User: The target is the DUF2141 domain-containing protein from Putridiphycobacter roseus.

Target sequence: MSLSFGQLKGEIATDKRPLLQPFDFEIVGSKNAILVFNITVNEKGDVVTCELDKMATTGYSTPNMVKGKNKIKAELKFVADTMYPQFHRGTVTITVQKAD

Starting nanobody, numbered sequentially along the chain: QVQLQESGGGLVQAGGSLTLSCAVSGLTLSDYVMGWFRQAPGKEREFVAAILWASGSPYYTDSVKGRFTISRDNAKNTVFLQMNSLKPEDTAVYYCAALPKGVGRTITDPADYNYWGQGTQVTVSS

Modelled complex:
């Protein structure tokens, strides 16, 4: 039913900003990994910056990072509201499950 | 202890209007998102509109934008759905629902809503 919300941290989590649409924090990739991205969300709820946190990431590979970053920028949407900061910061954790 | 009661449904001709109401008791609504969902026969329950209670900020599914307006009355703990320019495809049971604000909660996902009304039928004839 509910997601583990260690996948979202930072100001976005502290302010309890809801998601606009469902987001799957798991992807299939080249090897098992835990990717942590630092994000900034604008007042429209769109992710406008997305950068890997190498210190927090395990199992990094360039293909996994690119796949995770693209998914976040394309699919992760938050509720828009002027009550949120114009540059609303947080982290997103993506779990990568190895395919063959 | 928590109750959500919808009213205002009925039969209306295409192009007509209806206003749905949902009276809420037992919740501190400033901590909630209030939503409207609908379910047509043989279909899954789908998101229609939501309002963040504290700010009054509304959200709509694409098919109702410009025709439906969600609003709330703080004094009456009541959320409204004004439905204009109704179409036969709007025919459904409409449900009021409450979502407690929290990390990872998705306003368009019925599974994230903790409290539900019993529904009110809206029928739009051609």
């Amino acid at each position: 039913m509910s997601l583990s919300f260690g996948q979202l941290k930072g100001e976005i989590a502290t302010d309890k900003r809801p998601l606009l649409q469902p987001f799957d924090f798991e992807i299939v990739g080249s090897k098992n990994a835990i990717l942590v991205f630092n994000i900034t969300v604008n007042e429209k709820g769109d992710v406008v910056t997305c950068e890997l946190d190498k210190m927090a990431t395990t199992g990094y590979s360039t293909p996994n990072m690119v796949k995770g970053k693209n998914k976040i920028k394309a699919e992760l949407k938050f509720v828009a509201d002027t009550m949120y900061p114009q540059f609303h910061r947080g982290t997103v954790t993506i779990t990568v499950q190895k395919a063959d | 202890q928590v109750q959500l009661q919808e009213s205002g449904g009925g039969l209306v001709q295409a192009g007509g209007s209806l206003t749905l109401s949902c009276a809420v008791s037992g919740l501190t609504l400033s901590d909630y998102v209030m939503g409207w969902f609908r379910q047509a026969p043989g279909k899954e329950r789908e998101f229609v509109a939501a309002i963040l209670w504290a700010s009054g900020s509304p959200y709509y599914t694409d098919s109702v934008k410009g025709r439906f307006t969600i609003s709330r009355d703080n004094a009456k703990n009541t959320v409204f759905l004004q439905m204009n320019s109704l179409k036969p495809e709007d025919t459904a049971v409409y449900y009021c629902a409450a979502l407690p604000k929290g990390v990872g909660r998705t306003i368009t996902d019925p599974a994230d809503y903790n409290y539900w009304g019993q529904g009110t039928q809206v029928t739009v004839s051609s």

Model: All structures and outcomes here are model predictions, untested by experiment.

User: Could mutating the binder's Gly102 to Trp cost it some grip on the target?

Model: Yes, the predicted grip loosens. Gly102, in CDR3, only grazes target Lys16. Trp reaches target Leu3, but binder Val103 loses contact with target Leu8, suggesting that the bulky ring displaces the loop. The starting design remains the current lead.

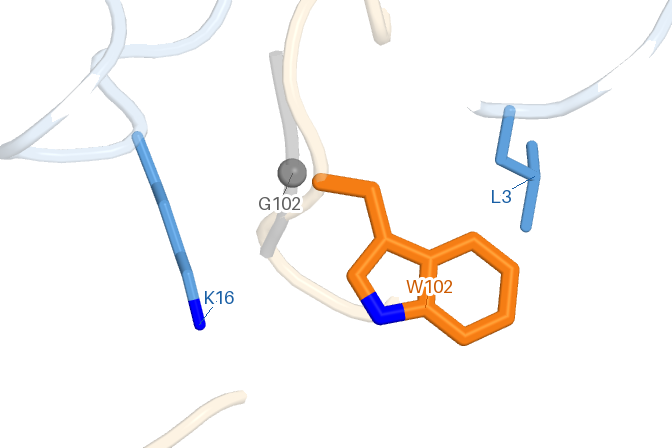
Gly102 to Trp, with the old residue gray, the new orange, and target Leu3 and Lys16 blue. Each close-up shows one of several predicted models, with close polar atoms joined by dashes; a bond that most other predictions lack is treated as absent in the text.

User: Does Leu52 to Lys, in CDR2, reduce the binder's hold?

Model: Yes, the predicted hold drops sharply. Leu52 rests against target Val79 and Asp81, whereas the mutant has no reliable placement. Despite the nearby acid, this spot seems to need nonpolar packing.

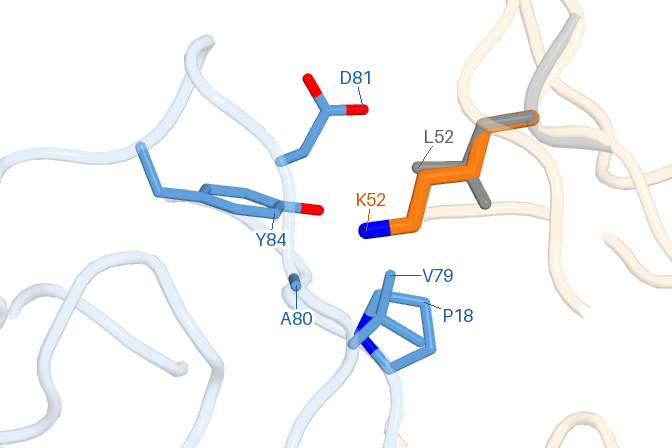
Leu52 to Lys, overlaid on the earlier pose, near target Val79 and Asp81.

User: Would Lys101 to Asn with Gly104 to Ser be preferred over the current lead?

Model: No, the current lead is predicted to bind far better. In CDR3, Lys101 skims target Lys16, and Gly104 skims target Leu8 and Leu19. Such faint contacts don't explain why the mutant cannot be placed confidently. The loop may need glycine's flexibility, but neither mutation is isolated.

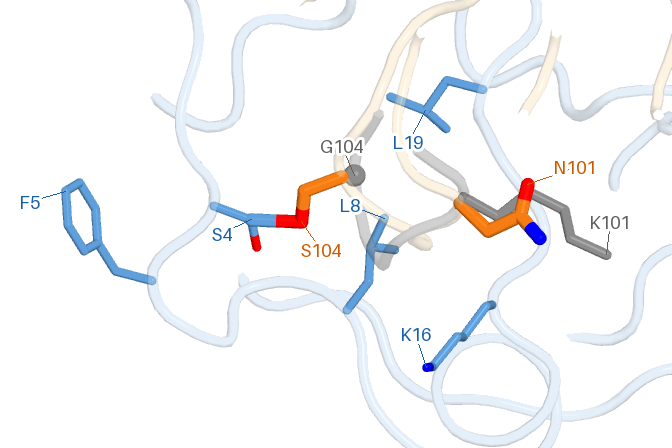
Lys101 to Asn and Gly104 to Ser, near target Leu8, Lys16 and Leu19.

User: Does Gly102 to Asp with Ile107 to Asp retain less affinity?

Model: Yes, far less is predicted. Ile107, in CDR3, nestles among target Pro18, Leu20 and Val79 and shares a backbone hydrogen bond with Leu19. The mutant has no dependable pose. Burying a charge in that greasy patch is probably costly, though either mutation could contribute.

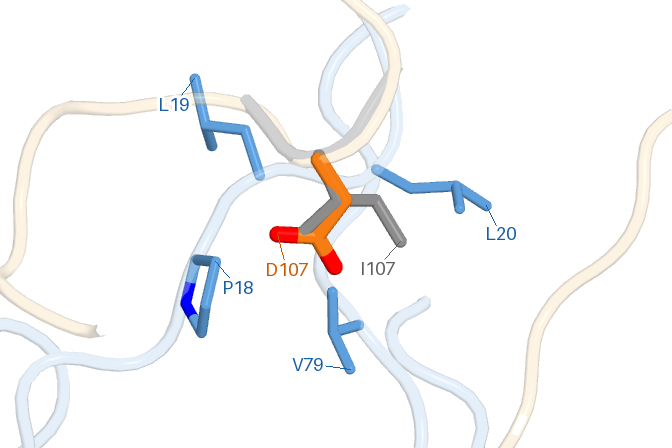
Ile107 to Asp, overlaid on the earlier pose, near target Pro18, Leu20 and Val79.

User: Could Tyr59 to Arg, in CDR2, loosen the grip?

Model: Yes, the modelled grip loosens greatly. Tyr59 lies against target Leu20, Val79 and Ala80 and hydrogen-bonds to Ala80's backbone. Arg leaves the pose uncertain, plausibly because a flexible, charged chain replaces the ring poorly.

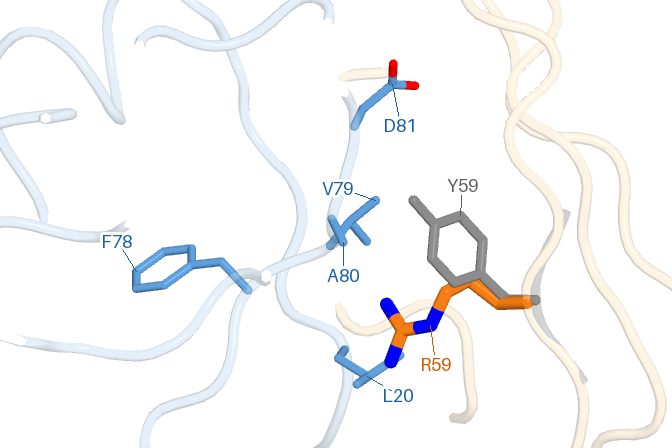
Tyr59 to Arg, overlaid on the earlier pose, near target Leu20, Val79 and Ala80.

User: Does Tyr59 to Gly reduce the hold?

Model: Yes, the predicted hold is reduced. The ring's packing and hydrogen bond vanish, and Gly makes no lasting contact. An empty space appears less harmful here than Arg.

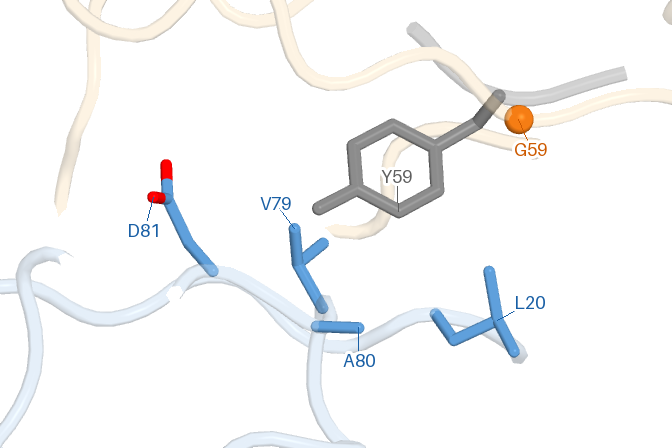
Tyr59 to Gly, near target Leu20, Val79 and Ala80.

User: Would Ala111 to Asn be preferred for engaging the target?

Model: No, the two are predicted to bind about equally. Ala111, in CDR3, just brushes target Met1, and Asn has no consistent partner, so the position looks peripheral. Ala stays.

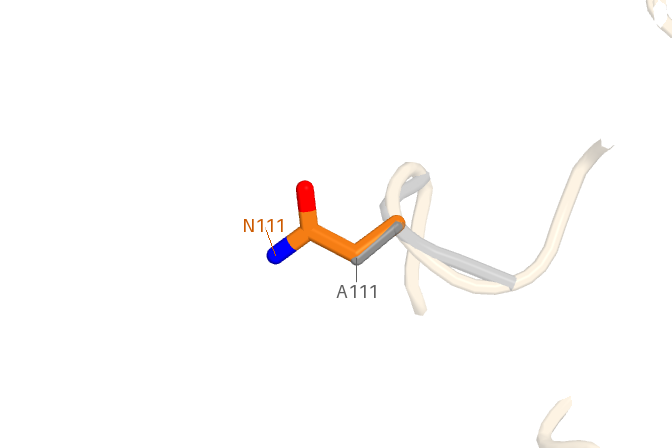
Ala111 to Asn, with no target residue close enough to draw.

User: Does the Arg105 to Tyr mutant retain less affinity?

Model: Yes, its computed affinity is lower. This CDR3 position keeps its backbone hydrogen bond with target Leu19, and Tyr adds contact with target Ser2, so the contacts don't explain the loss.

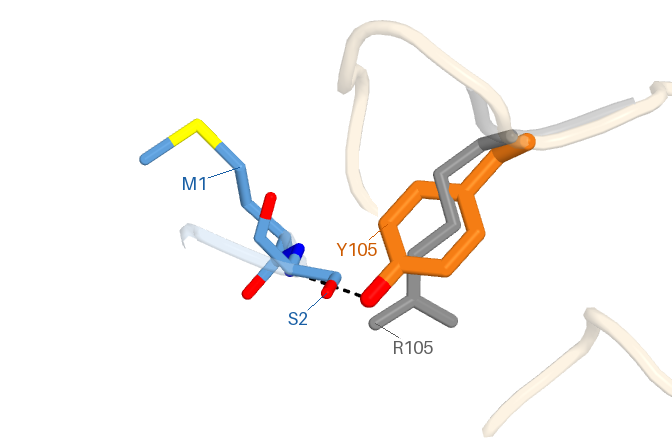
Arg105 to Tyr, near target Met1 and Ser2.

User: Could Val103 to Pro cost some grip?

Model: No, the predicted grip tightens. Val103, in CDR3, meets target Phe5, Leu8 and the helical Ala13. Pro keeps Phe5 and Ala13 and trades Leu8 for Lys16. Its ring may steady the loop while preserving nonpolar contact. This mutant becomes the current lead.

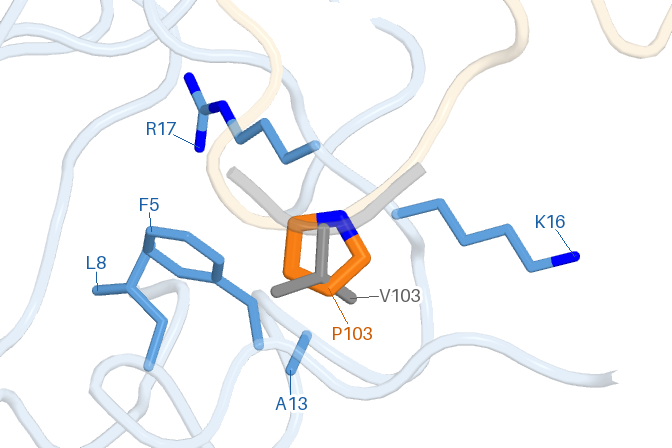
Val103 to Pro, near target Phe5, Leu8, Ala13 and Lys16.

User: Does Gly102 to Tyr with Thr106 to Ile, both in CDR3, reduce the hold?

Model: Yes, the expected hold is much weaker. Gly102 lightly touches target Lys16, Arg17 and Pro18, while Tyr leans on target Leu3. Ile keeps Thr106's contacts with target Gln21 and Pro22 and adds Leu19. Tyr echoes the earlier Trp, but the blame cannot be divided.

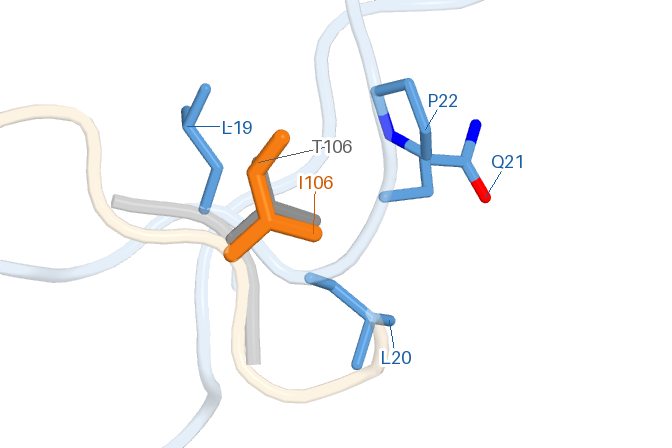
Thr106 to Ile, near target Leu19, Gln21 and Pro22.

User: Would Lys101 to Leu be preferred over the current lead?

Model: Yes, it is predicted to bind better. Lys101 hardly reaches target Lys16 and Pro18, whereas Leu settles against both, although binder Pro103 loses its Lys16 contact. Leu probably adds hydrophobic packing and removes repulsion between the lysines. It joins Pro103 in the current lead.

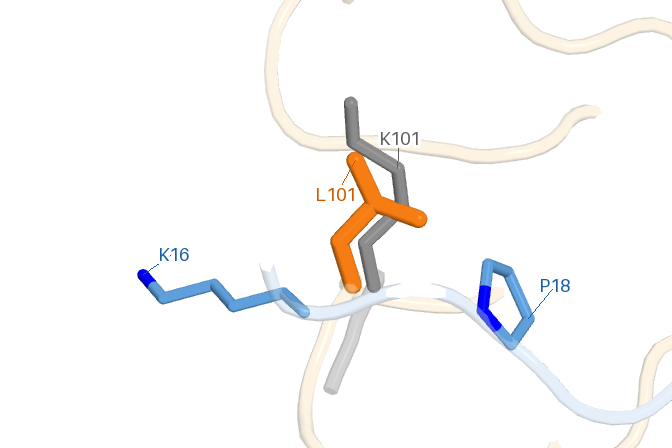
Lys101 to Leu, near target Lys16 and Pro18.

User: Does the Arg105 to Gly mutant retain less affinity?

Model: Yes, it is predicted to retain less. The backbone bond with target Leu19 survives, so the cause may be a floppier loop.

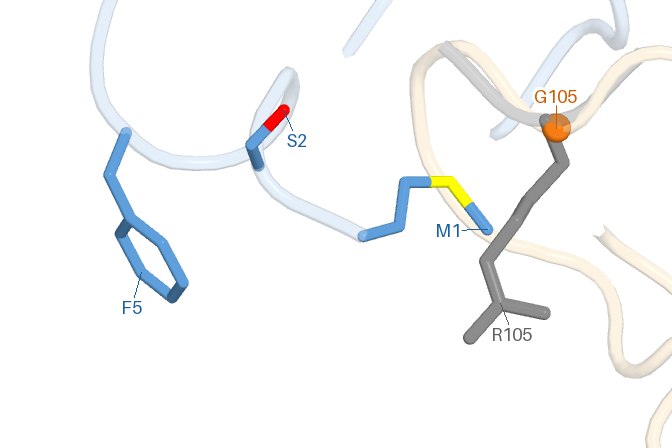
Arg105 to Gly, near target Met1, Ser2 and Phe5.

User: Could Thr106 to Phe cost some grip?

Model: Yes, the computed grip loosens severely. In the current lead, Thr106 contacts target Leu19, Gln21 and Pro22. Phe keeps these and adds target Phe23, but accommodating so large a ring may strain the neighboring interface.

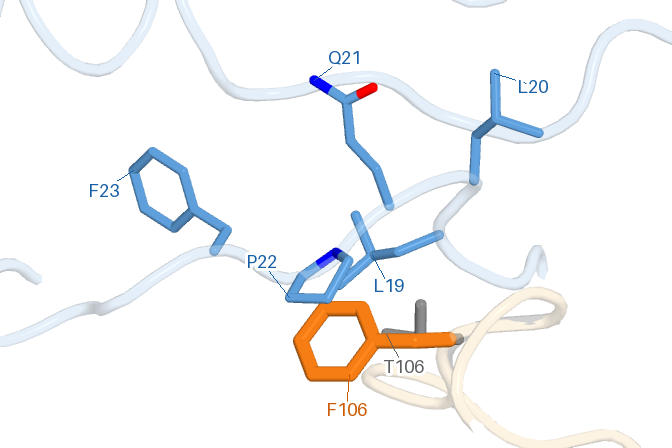
Thr106 to Phe, near target Leu19, Gln21, Pro22 and Phe23.

User: Does Arg105 to Met reduce the hold?

Model: No, the predicted hold is about the same, and Arg stays. The backbone bond with target Leu19 persists. Considering Tyr and Gly too, a long, flexible side chain seems to matter more than charge.

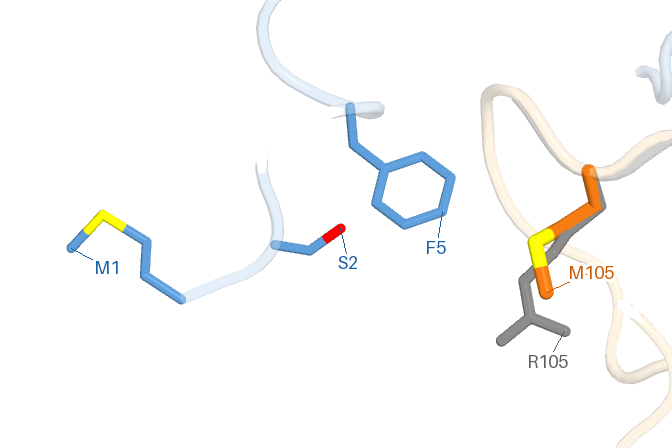
Arg105 to Met, near target Met1, Ser2 and Phe5.

User: Would Ile107 to Lys be preferred for engaging the target?

Model: No, the predictions strongly favor the current lead. Ile fits against target Pro18, Leu20 and Val79, while Lys yields no trustworthy pose. That nonpolar patch likely accommodates charge poorly.

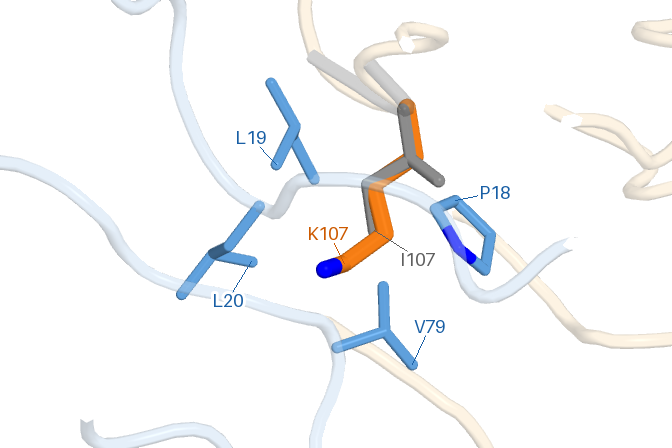
Ile107 to Lys, overlaid on the earlier pose, near target Pro18, Leu20 and Val79.

User: Does Leu52 to Phe with Ser55 to Tyr, both in CDR2, retain less affinity?

Model: Yes, the modelled affinity is far lower. Phe keeps target Val79 but exchanges Asp81 for Pro18 and Met83. Tyr rests on target Met83, giving up Ser55's hydrogen bond to Asp81. Losing the Asp81 contacts may outweigh the new packing, though the mutations' effects aren't separated.

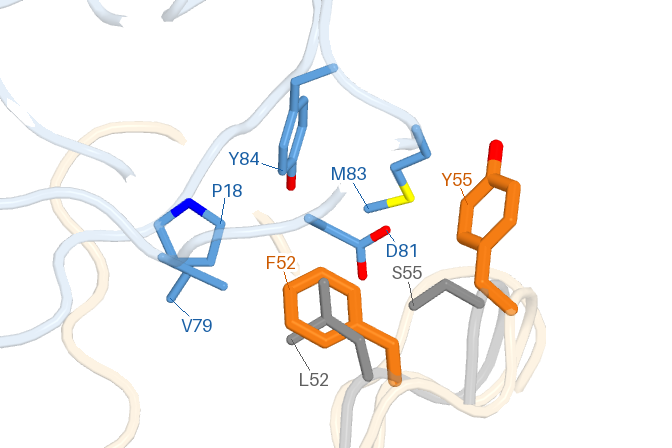
Leu52 to Phe and Ser55 to Tyr, near target Val79, Asp81 and Met83.

User: Could Ile107 to Gly loosen the grip?

Model: Yes, the predicted grip loosens drastically. With no side chain to fill the space by target Pro18, Leu20 and Val79, no convincing pose emerges. Gly adds no charge, so the packing itself appears essential.

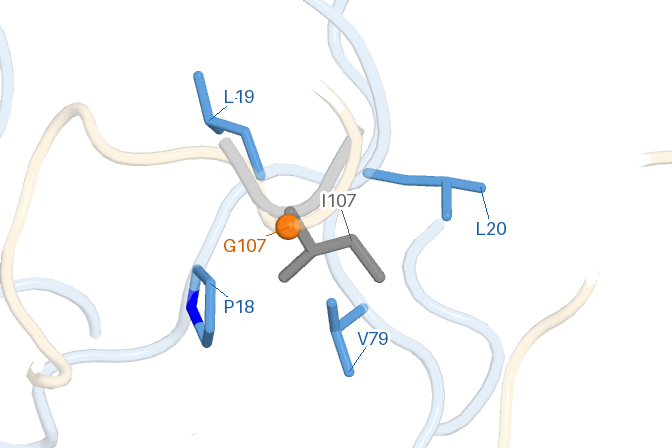
Ile107 to Gly, overlaid on the earlier pose, near target Pro18, Leu20 and Val79.

User: Does Pro100 to Leu with Thr106 to Val reduce the hold?

Model: No, the predicted hold becomes firmer. Neither Pro nor Leu at CDR3 position 100 steadily touches the target, and Val keeps Thr's contacts with target Leu19, Gln21 and Pro22. Val may suit them by being Thr-sized but nonpolar, or Leu may relax the loop. Neither earns sole credit, and both enter the current lead.

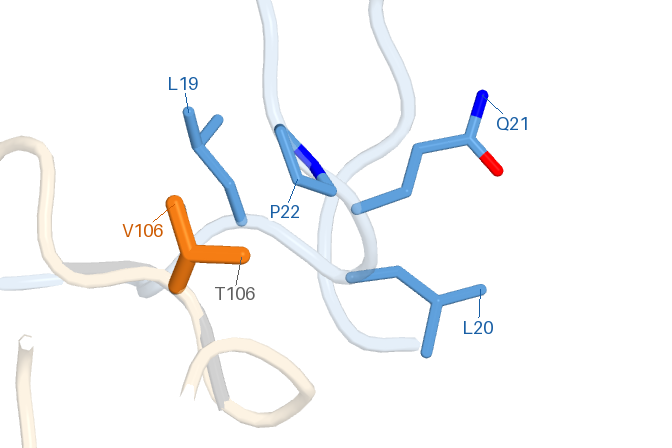
Thr106 to Val, near target Leu19, Gln21 and Pro22.

User: Would Ser55 to Ile be preferred over the current lead?

Model: No, the current lead is expected to bind far better. Ile presses against target Asp81 and Met83 but cannot make Ser's hydrogen bond, and binder Leu52 loses its Asp81 contact. That acid seems to need a small, polar partner.

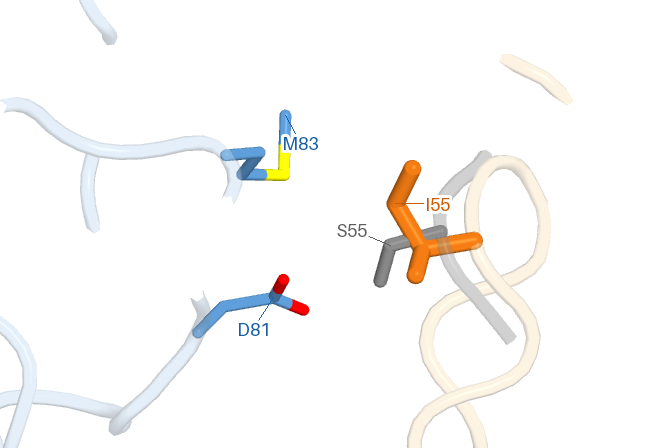
Ser55 to Ile, near target Asp81 and Met83.

User: Which design is best overall?

Model: The one carrying Pro100 to Leu, Lys101 to Leu, Val103 to Pro and Thr106 to Val. It is predicted to bind far better than the start, with a confidently modelled interface.

Final sequence: QVQLQESGGGLVQAGGSLTLSCAVSGLTLSDYVMGWFRQAPGKEREFVAAILWASGSPYYTDSVKGRFTISRDNAKNTVFLQMNSLKPEDTAVYYCAALLLGPGRVITDPADYNYWGQGTQVTVSS

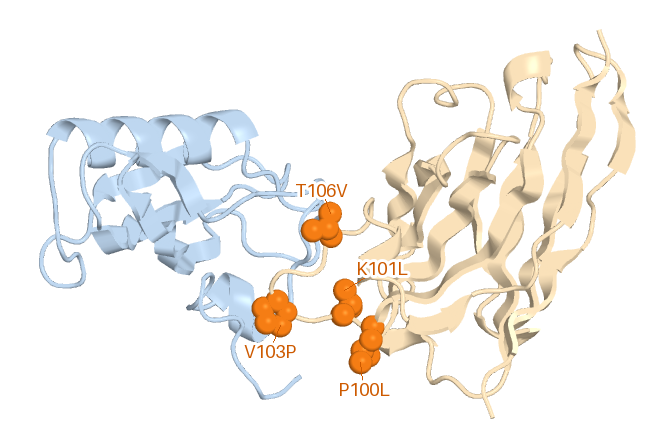
The final complex, with the target pale blue, the binder pale orange and the mutated side chains as orange spheres.

User: What does this target want from a binder?

Model: The predictions favor a hydrophobic anchor bordered by hydrogen bonds. Binder Ile107 fills the patch of target Pro18, Leu20 and Val79. The backbones of binder residues 105 and 107 pair with target Leu19, and binder Thr108 bonds to the backbone of target Leu20. In CDR2, nonpolar Leu52 and aromatic Tyr59 cover target Val79, while the small hydroxyl-bearing Ser55 and Ser57 bond to target Asp81.

Around that core, they favor a binder with nonpolar Leu at 101, rigid Pro at 103, a long, flexible chain at 105, and compact Val at 106 together with Leu100. They disfavor positive charge at 52, 59 or 107, glycine at 59, 105 or 107, and bulky side chains at 55, 102 or 106, even when those reach additional target residues.